Side-chain swaps in a nanobody against a Hymenobacter GOLD domain-containing protein

The starting nanobody covers a surface of β-strands on its target, a GOLD domain-containing protein from Hymenobacter, where aliphatic and aromatic side chains lie among polar and charged ones. All structures and binding effects described here are computed, and none has been measured in an experiment.

Target sequence: MNILLFAAFALGLTSCLSTSPDTCQSTALTPVLSATGPKTIAVNQPATFTLSYEIQNGCGTFAGLQEQANTDTRLVGVNIKYDGCNCPQTVTPAQTTYTFQPTTAGTYYVRFVGSTGYLIDTLVAK

Starting nanobody: EVQLVESGGGLVQPGGSLTLSCAASGSNGIIDTMAWYRQAPGKKRELVAGIGIFGLTKYMDSVKGRFTISRDNAKNSVYLQMNSLRAEDTAVYYCTAHVLGSSPEDDRDYWGQGTLVTVSS

Co-folded model of the target and the binder:
């Protein structure tokens, strides 16, 4: 049984526990809601995946991707930085891209951190 | 083969604190999630806290605000800081790791042997 703990949600609501107004900052993974990209690719060509996610309030901005990879597997998460103590409670859909270039033929599993597990895209490089 | 070694269990008074540690060795794959489960005598094993490789945490409701899970990816280690301990926290605590394989069907879960935490006056 898979014991993966995600990200039931990227709440991004780390409270201002530091007692200072200028410490209302946090960074959180946000679940990838969809990830679309190629199913096959030529070796040494870049594979680009479009990731859809949501920013949970008006203080949030995209803060980059996190990646851990080995030969056959890539694990990718989307970071959002929340900066501010009084945030509009507006959920904003957003997108970013993730690109990698296979240099050897084979099957690659690109795993995107989602809300209850991974969204897994299978890419065959030939 | 992955091996998990827990430490830090012991006897503590109610309201006290303990830090559990767990180190993973022997992994050739990505250690995706590390977690702590506990089992008290006569009860089902339950998830206490977990942390993903990118730092995302989850806690059972009864420990939120009292326990903090953290992770050192360079050492393949996970820690559980337990504060404001209560008698109901008495259990054997097990470290777990979810290790990614070459394909998703090769993902594997590993368990430590457990460390006893006793909260008693």
């Amino acid at each position: 049984m898979n014991i993966l703990l995600f990200a039931a949600f990227a709440l991004g609501l780390t409270s201002c526990l530091s007692t200072s107004p200028d410490t209302c900052q946090s960074t959180a993974l946000t679940p990838v809601l969809s990830a679309t990209g190629p199913k096959t690719i030529a070796v040494n060509q870049p594979a680009t995946f479009t990731l859809s996610y949501e920013i949970q309030n008006g203080c949030g901005t995209f803060a980059g991707l996190q990646e851990q990879a080995n030969t056959d597997t890539r694990l990718v998460g989307v970071n959002i930085k929340y900066d501010g103590c009084n945030c509009p409670q507006t959920v904003t859909p957003a997108q970013t891209t993730y690109t990698f270039q296979p240099t050897t033929a084979g099957t690659y599993y690109v795993r995107f951190v989602g809300s209850t597990g991974y969204l897994i895209d299978t890419l065959v490089a030939k | 083969e992955v091996q998990l070694v827990e430490s830090g269990g012991g006897l503590v008074q109610p309201g006290g604190s303990l830090t559990l540690s767990c180190a993973a060795s022997g992994s050739n794959g990505i250690i995706d999630t590390m977690a702590w489960y506990r089992q008290a005598p006569g009860k089902k094993r339950e998830l206490v806290a977990g942390i993903g490789i990118f730092g995302l945490t989850k806690y059972m409701d009864s420990v939120k605000g009292r326990f903090t899970i953290s992770r050192d990816n360079a050492k393949n280690s996970v820690y559980l800081q337990m504060n404001s301990l209560r008698a109901e926290d008495t259990a054997v605590y097990y470290c777990t790791a979810h290790v990614l394989g070459s394909s998703p069907e090769d993902d594997r879960d590993y368990w430590g042997q457990g460390t006893l935490v006793t909260v008693s006056s």

Residues are numbered sequentially along each chain, with no antibody numbering scheme. In CDR1, binder I30 rests against target Q68 and A69, and binder D32 hydrogen-bonds to target Y118. In CDR2, binder F54 has the broadest footprint, spanning target L29, Q66 to Q68, L75 to G77 and V113. In CDR3, binder L100 and D107 engage target R111, while binder S103 and P104 lie against target Y109. Each design is built on the best one so far, called the parent, and is compared with it. All swaps are in the binder.

(1) T33V+L56W+H98I comes out level with the starting design in the prediction, so the parent is unchanged. Binder positions 33 and 98 make no steady target contact before or after. In CDR2, L56 lies against target L29, which the larger tryptophan only grazes. New contacts from binder I30 to target N70 and from binder S102 to target D72 bring no net gain.

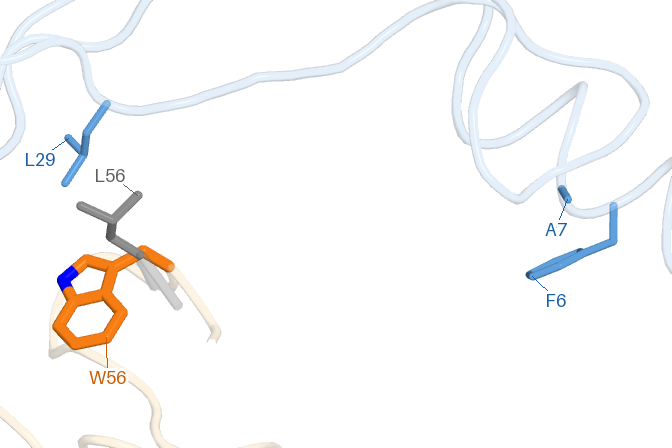
L56W is shown with target F6, A7 and L29, with the old side chain in gray, the new one in orange and target residues in blue. Each close-up shows one of several predicted models, with close polar atoms joined by dashes; the discussion ignores those that don't recur across predictions.

(2) G50E+S103K is expected to bind about as well as the parent and is not kept. Binder position 50 in CDR2 stays out of steady contact, and lysine at 103 leans on target Y109 as serine does. Binder I30 and L100 both gain contact with target L75, without evident benefit.

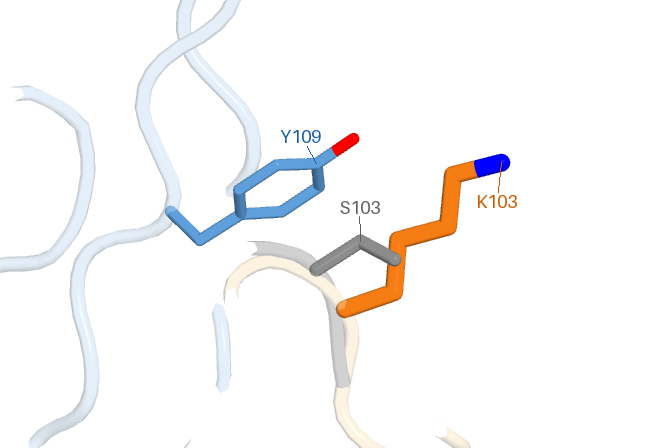
S103K is shown beside target Y109.

(3) I30L+F54S falls far behind in the prediction. The variant cannot be placed reliably on the target, so its contacts are unknown. Serine probably cannot replace the phenyl ring against nonpolar target L29, L75 and V113, although altered branching at binder position 30, beside target Q68 and A69, may also contribute.

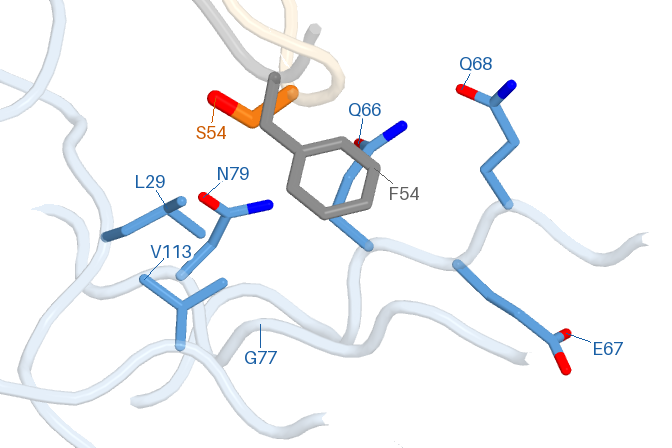
F54S is shown among target residues including L29, Q66, Q68 and V113.

(4) F54H+D109S is expected to be a much weaker binder than the parent. No dependable binding geometry emerges. Binder D109 in CDR3 has no steady target contact in the parent, which makes F54H the likelier cause: histidine keeps a ring, but a smaller and more polar one that may suit the nonpolar patch poorly.

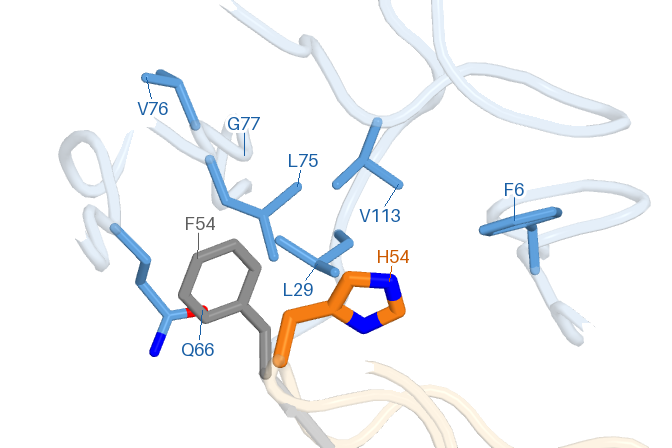
F54H is shown with the variant laid onto the parent's pose, among target residues including L29, Q66, L75 and V113.

(5) With L100R+D107Q, the design comes out far behind in the prediction, and its position on the target is uncertain. In the parent, binder L100 lies along target R111, and binder D107 forms a salt bridge with the same arginine. The swaps introduce a positive charge and remove a negative one, plausibly turning attraction into repulsion, but their effects cannot be separated.

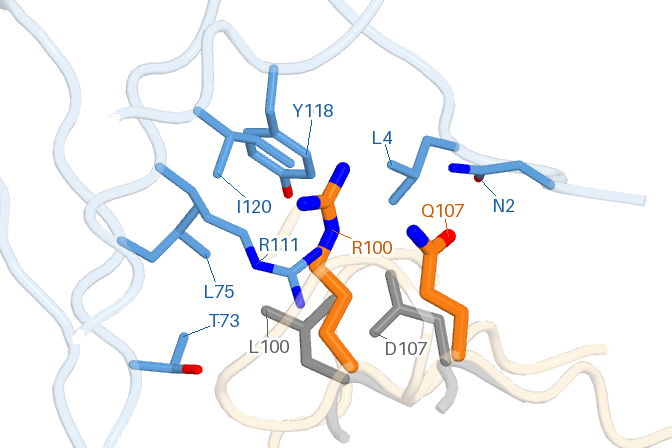
L100R+D107Q is shown with the variant laid onto the parent's pose, near target residues including L75, R111 and Y118.

(6) S103H+D107P is expected to be a weaker binder. Proline at 107 gives up the salt bridge to target R111, and histidine at 103 only brushes target Y109 and R111. The nanobody shifts, bringing its I30 against target T73 and L75 and its L100 against target L75. These gains apparently do not make up for the looser hold at 103 and 107.

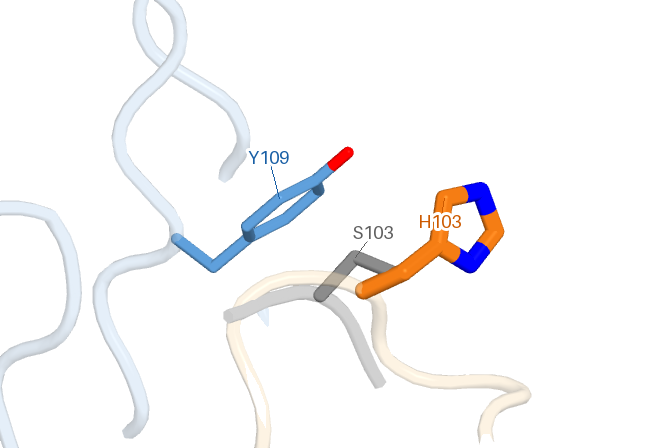
S103H is shown beside target Y109.

(7) S103R+D109L comes out ahead in the prediction and becomes the parent. Arginine at 103 rests on target Y109, as serine does, and binder position 109 has no steady contact in either form. A guanidinium group can lie flat on an aromatic ring, but the unchanged contacts do not reveal which swap helps or why.

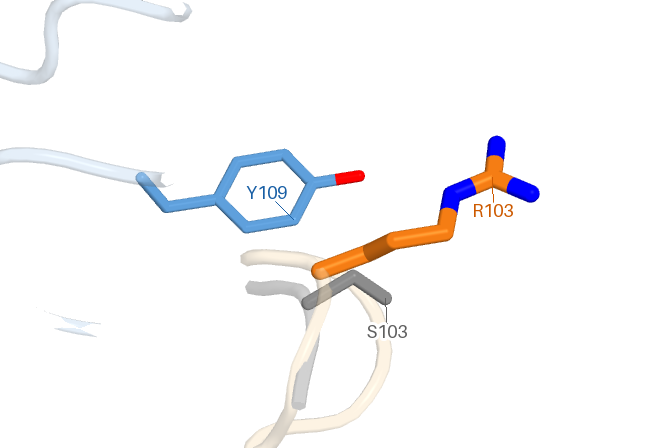
S103R is shown next to target Y109.

(8) G29D+L56S+R108K is expected to be a stronger binder than the new parent, and all three swaps are carried forward. Binder position 29 in CDR1 only skims target N70, whether as glycine or aspartate. Binder L56 has no steady contact in this parent, nor does its replacement or either residue at CDR3 position 108. The contacts leave the gain unexplained.

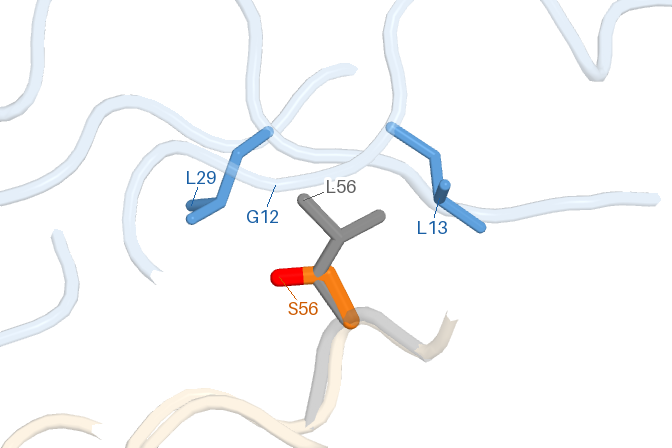
L56S is shown with the old binder laid onto the new pose, near target G12, L13 and L29.

(9) S102G+R103I leaves predicted binding about the same and is not adopted. Glycine loses the hydrogen bond from binder S102 to target D72 and makes only glancing contact with target T73, Y109 and R111. In a shifted pose, binder I103 stays against target Y109 and adds a backbone hydrogen bond to target R111, which may offset the loss.

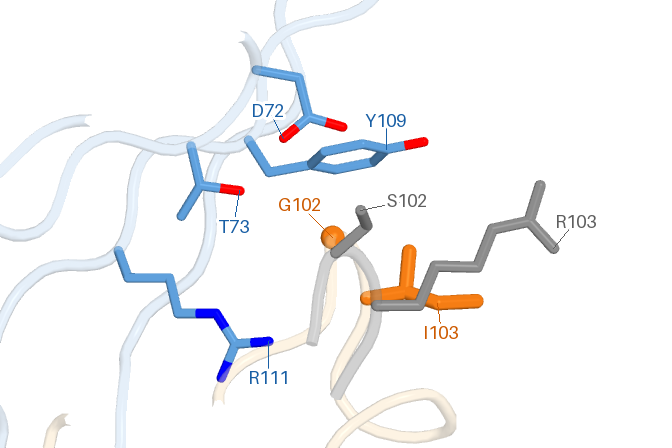
S102G+R103I is shown with target D72, T73, Y109 and R111.

(10) I30L+G50V+F54I lands far behind the parent in the prediction. The modelled complex is too uncertain to read. In the parent, binder I30 contacts target Q68 to N70 and T73, binder F54 covers its broad patch, and binder G50 has no steady partner. Loss of the ring is again a likely cause, though the other swaps may share the cost.

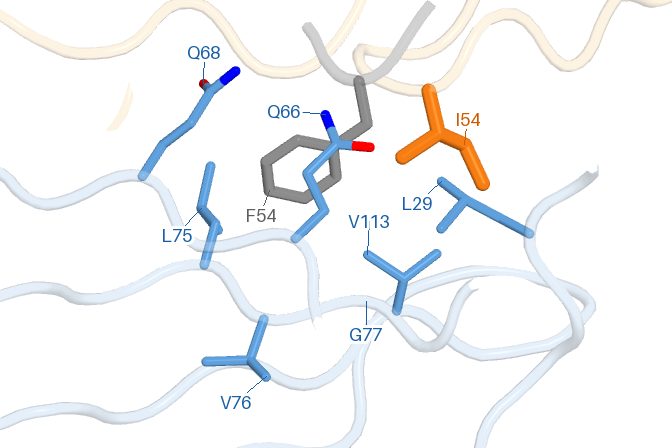
F54I is shown among target residues including L29, Q68, L75 and V113.

(11) N28E+F54I is expected to be a far weaker binder. Binder position 28 in CDR1 remains at the fringe of target N70. Isoleucine at 54 retains target L29 and Q66 but loses E67, Q68, L75 and V113, and the nanobody moves so that its I53 meets target L75. Hydrophobicity alone seems insufficient at position 54, where a flat ring reaches further than a short, branched side chain.

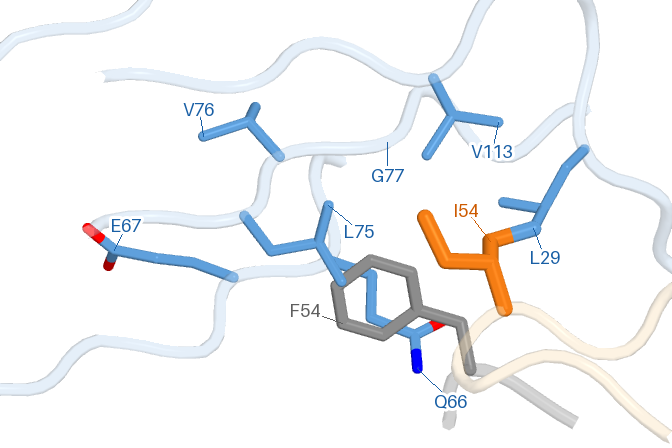
F54I is shown with target residues including L29, Q66, E67 and L75.

(12) For S56G+K58L, the prediction is essentially a tie, and the parent stays. Binder position 56 still has no steady contact. Leucine at 58 in CDR2 reaches target A8, where lysine has no steady partner, but this small nonpolar contact brings no clear advantage.

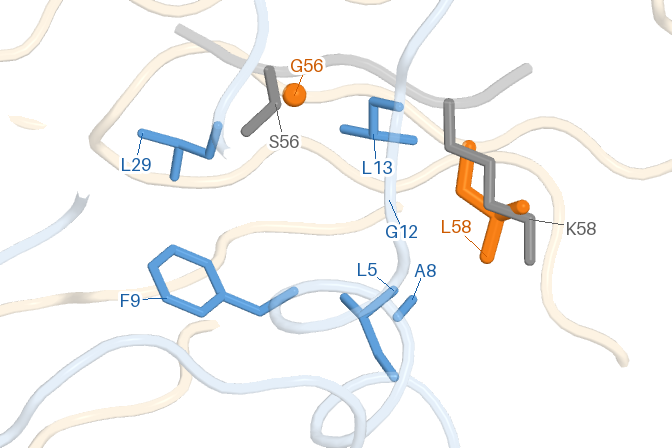
S56G+K58L is shown near target residues including A8, F9, L13 and L29.

(13) T33V+G52T comes out ahead in the prediction and is taken as the parent. Neither original residue has a steady target contact. Valine in CDR1 now sits against F6 in the target's N-terminal helix, and threonine in CDR2 lightly touches target A10. Nonpolar contact with this helix may explain the gain, but T33V makes no such contact in design 1, so its effect may depend on G52T or other differences in the background.

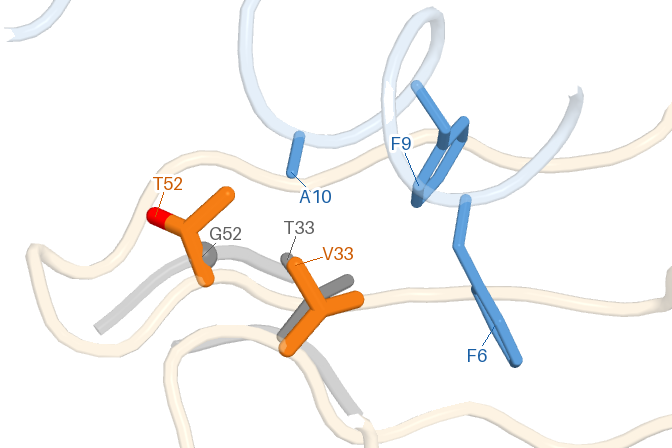
T33V+G52T is shown with target F6, F9 and A10.

(14) T52D+L100Q is expected to bind much more weakly. Aspartate at 52 loses the light touch on target A10, and glutamine at 100 keeps target R111 but loses L75. The nanobody shifts, and its V33 parts from target F6. Both swaps raise polarity near nonpolar target residues, so either could be responsible.

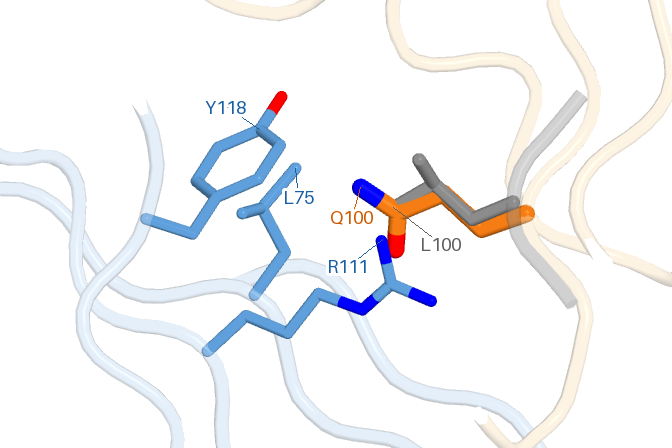
L100Q is shown with target L75, R111 and Y118.

(15) N28D+K58Y+G101L comes out neither ahead nor behind in the prediction, and the parent is retained. Binder position 28 still only grazes target N70. Binder K58 lies against target F9 in this parent, a contact that tyrosine lacks. Position 101 in CDR3 keeps its hydrogen bond to target R111, presumably because that bond uses the backbone.

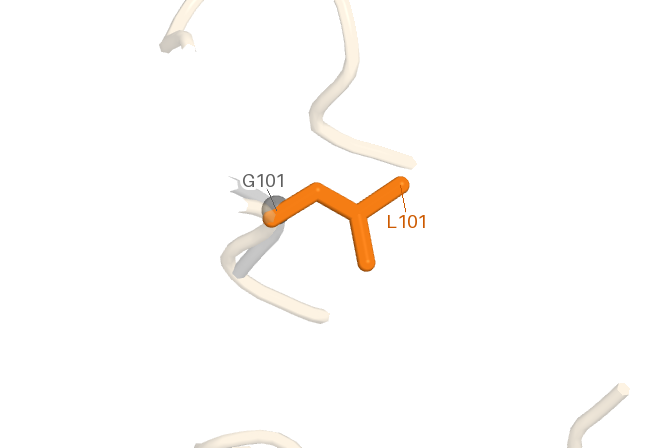
G101L is shown alone, with no target residue close enough to be drawn.

The best design overall is design 13, which carries G29D+T33V+G52T+L56S+S103R+R108K+D109L. It is expected to be a far stronger binder than the starting nanobody, and its interface is modelled with confidence.

Final nanobody: EVQLVESGGGLVQPGGSLTLSCAASGSNDIIDVMAWYRQAPGKKRELVAGITIFGSTKYMDSVKGRFTISRDNAKNSVYLQMNSLRAEDTAVYYCTAHVLGSRPEDDKLYWGQGTLVTVSS

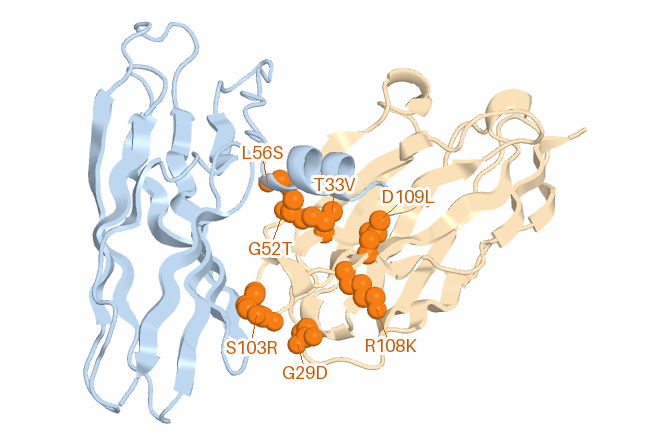
The final complex is shown with the target in pale blue, the binder in pale orange and side chains that differ from the start as orange spheres.

On the target's strands, the predictions favor phenylalanine at binder position 54, against target L29, Q66 to Q68, L75 and V113. Every design with serine, histidine or isoleucine there falls far behind, although each carries other swaps too. The best design also keeps binder I30 against target Q68 to N70, T73 and L75, and the hydrogen bond from binder D32 to target Y118; neither is tested alone.

Around target R111, the favored arrangement is a nonpolar leucine at binder position 100, an acidic side chain at 107 and a backbone hydrogen bond from 101. Binder position 103, on target Y109, appears more permissive: the best design has arginine, while designs with lysine or isoleucine hold level.

The predictions also appear to favor uncharged contact with the target's N-terminal helix. In the best design, binder V33, H98 and L109 meet target F6, binder L109 also reaches target I3, and binder T52 lies near target A10. The changes to avoid, on this computed evidence, are replacing binder F54, removing the acid at 107, placing a polar or positive side chain at 100 and, possibly, adding a charge at 52.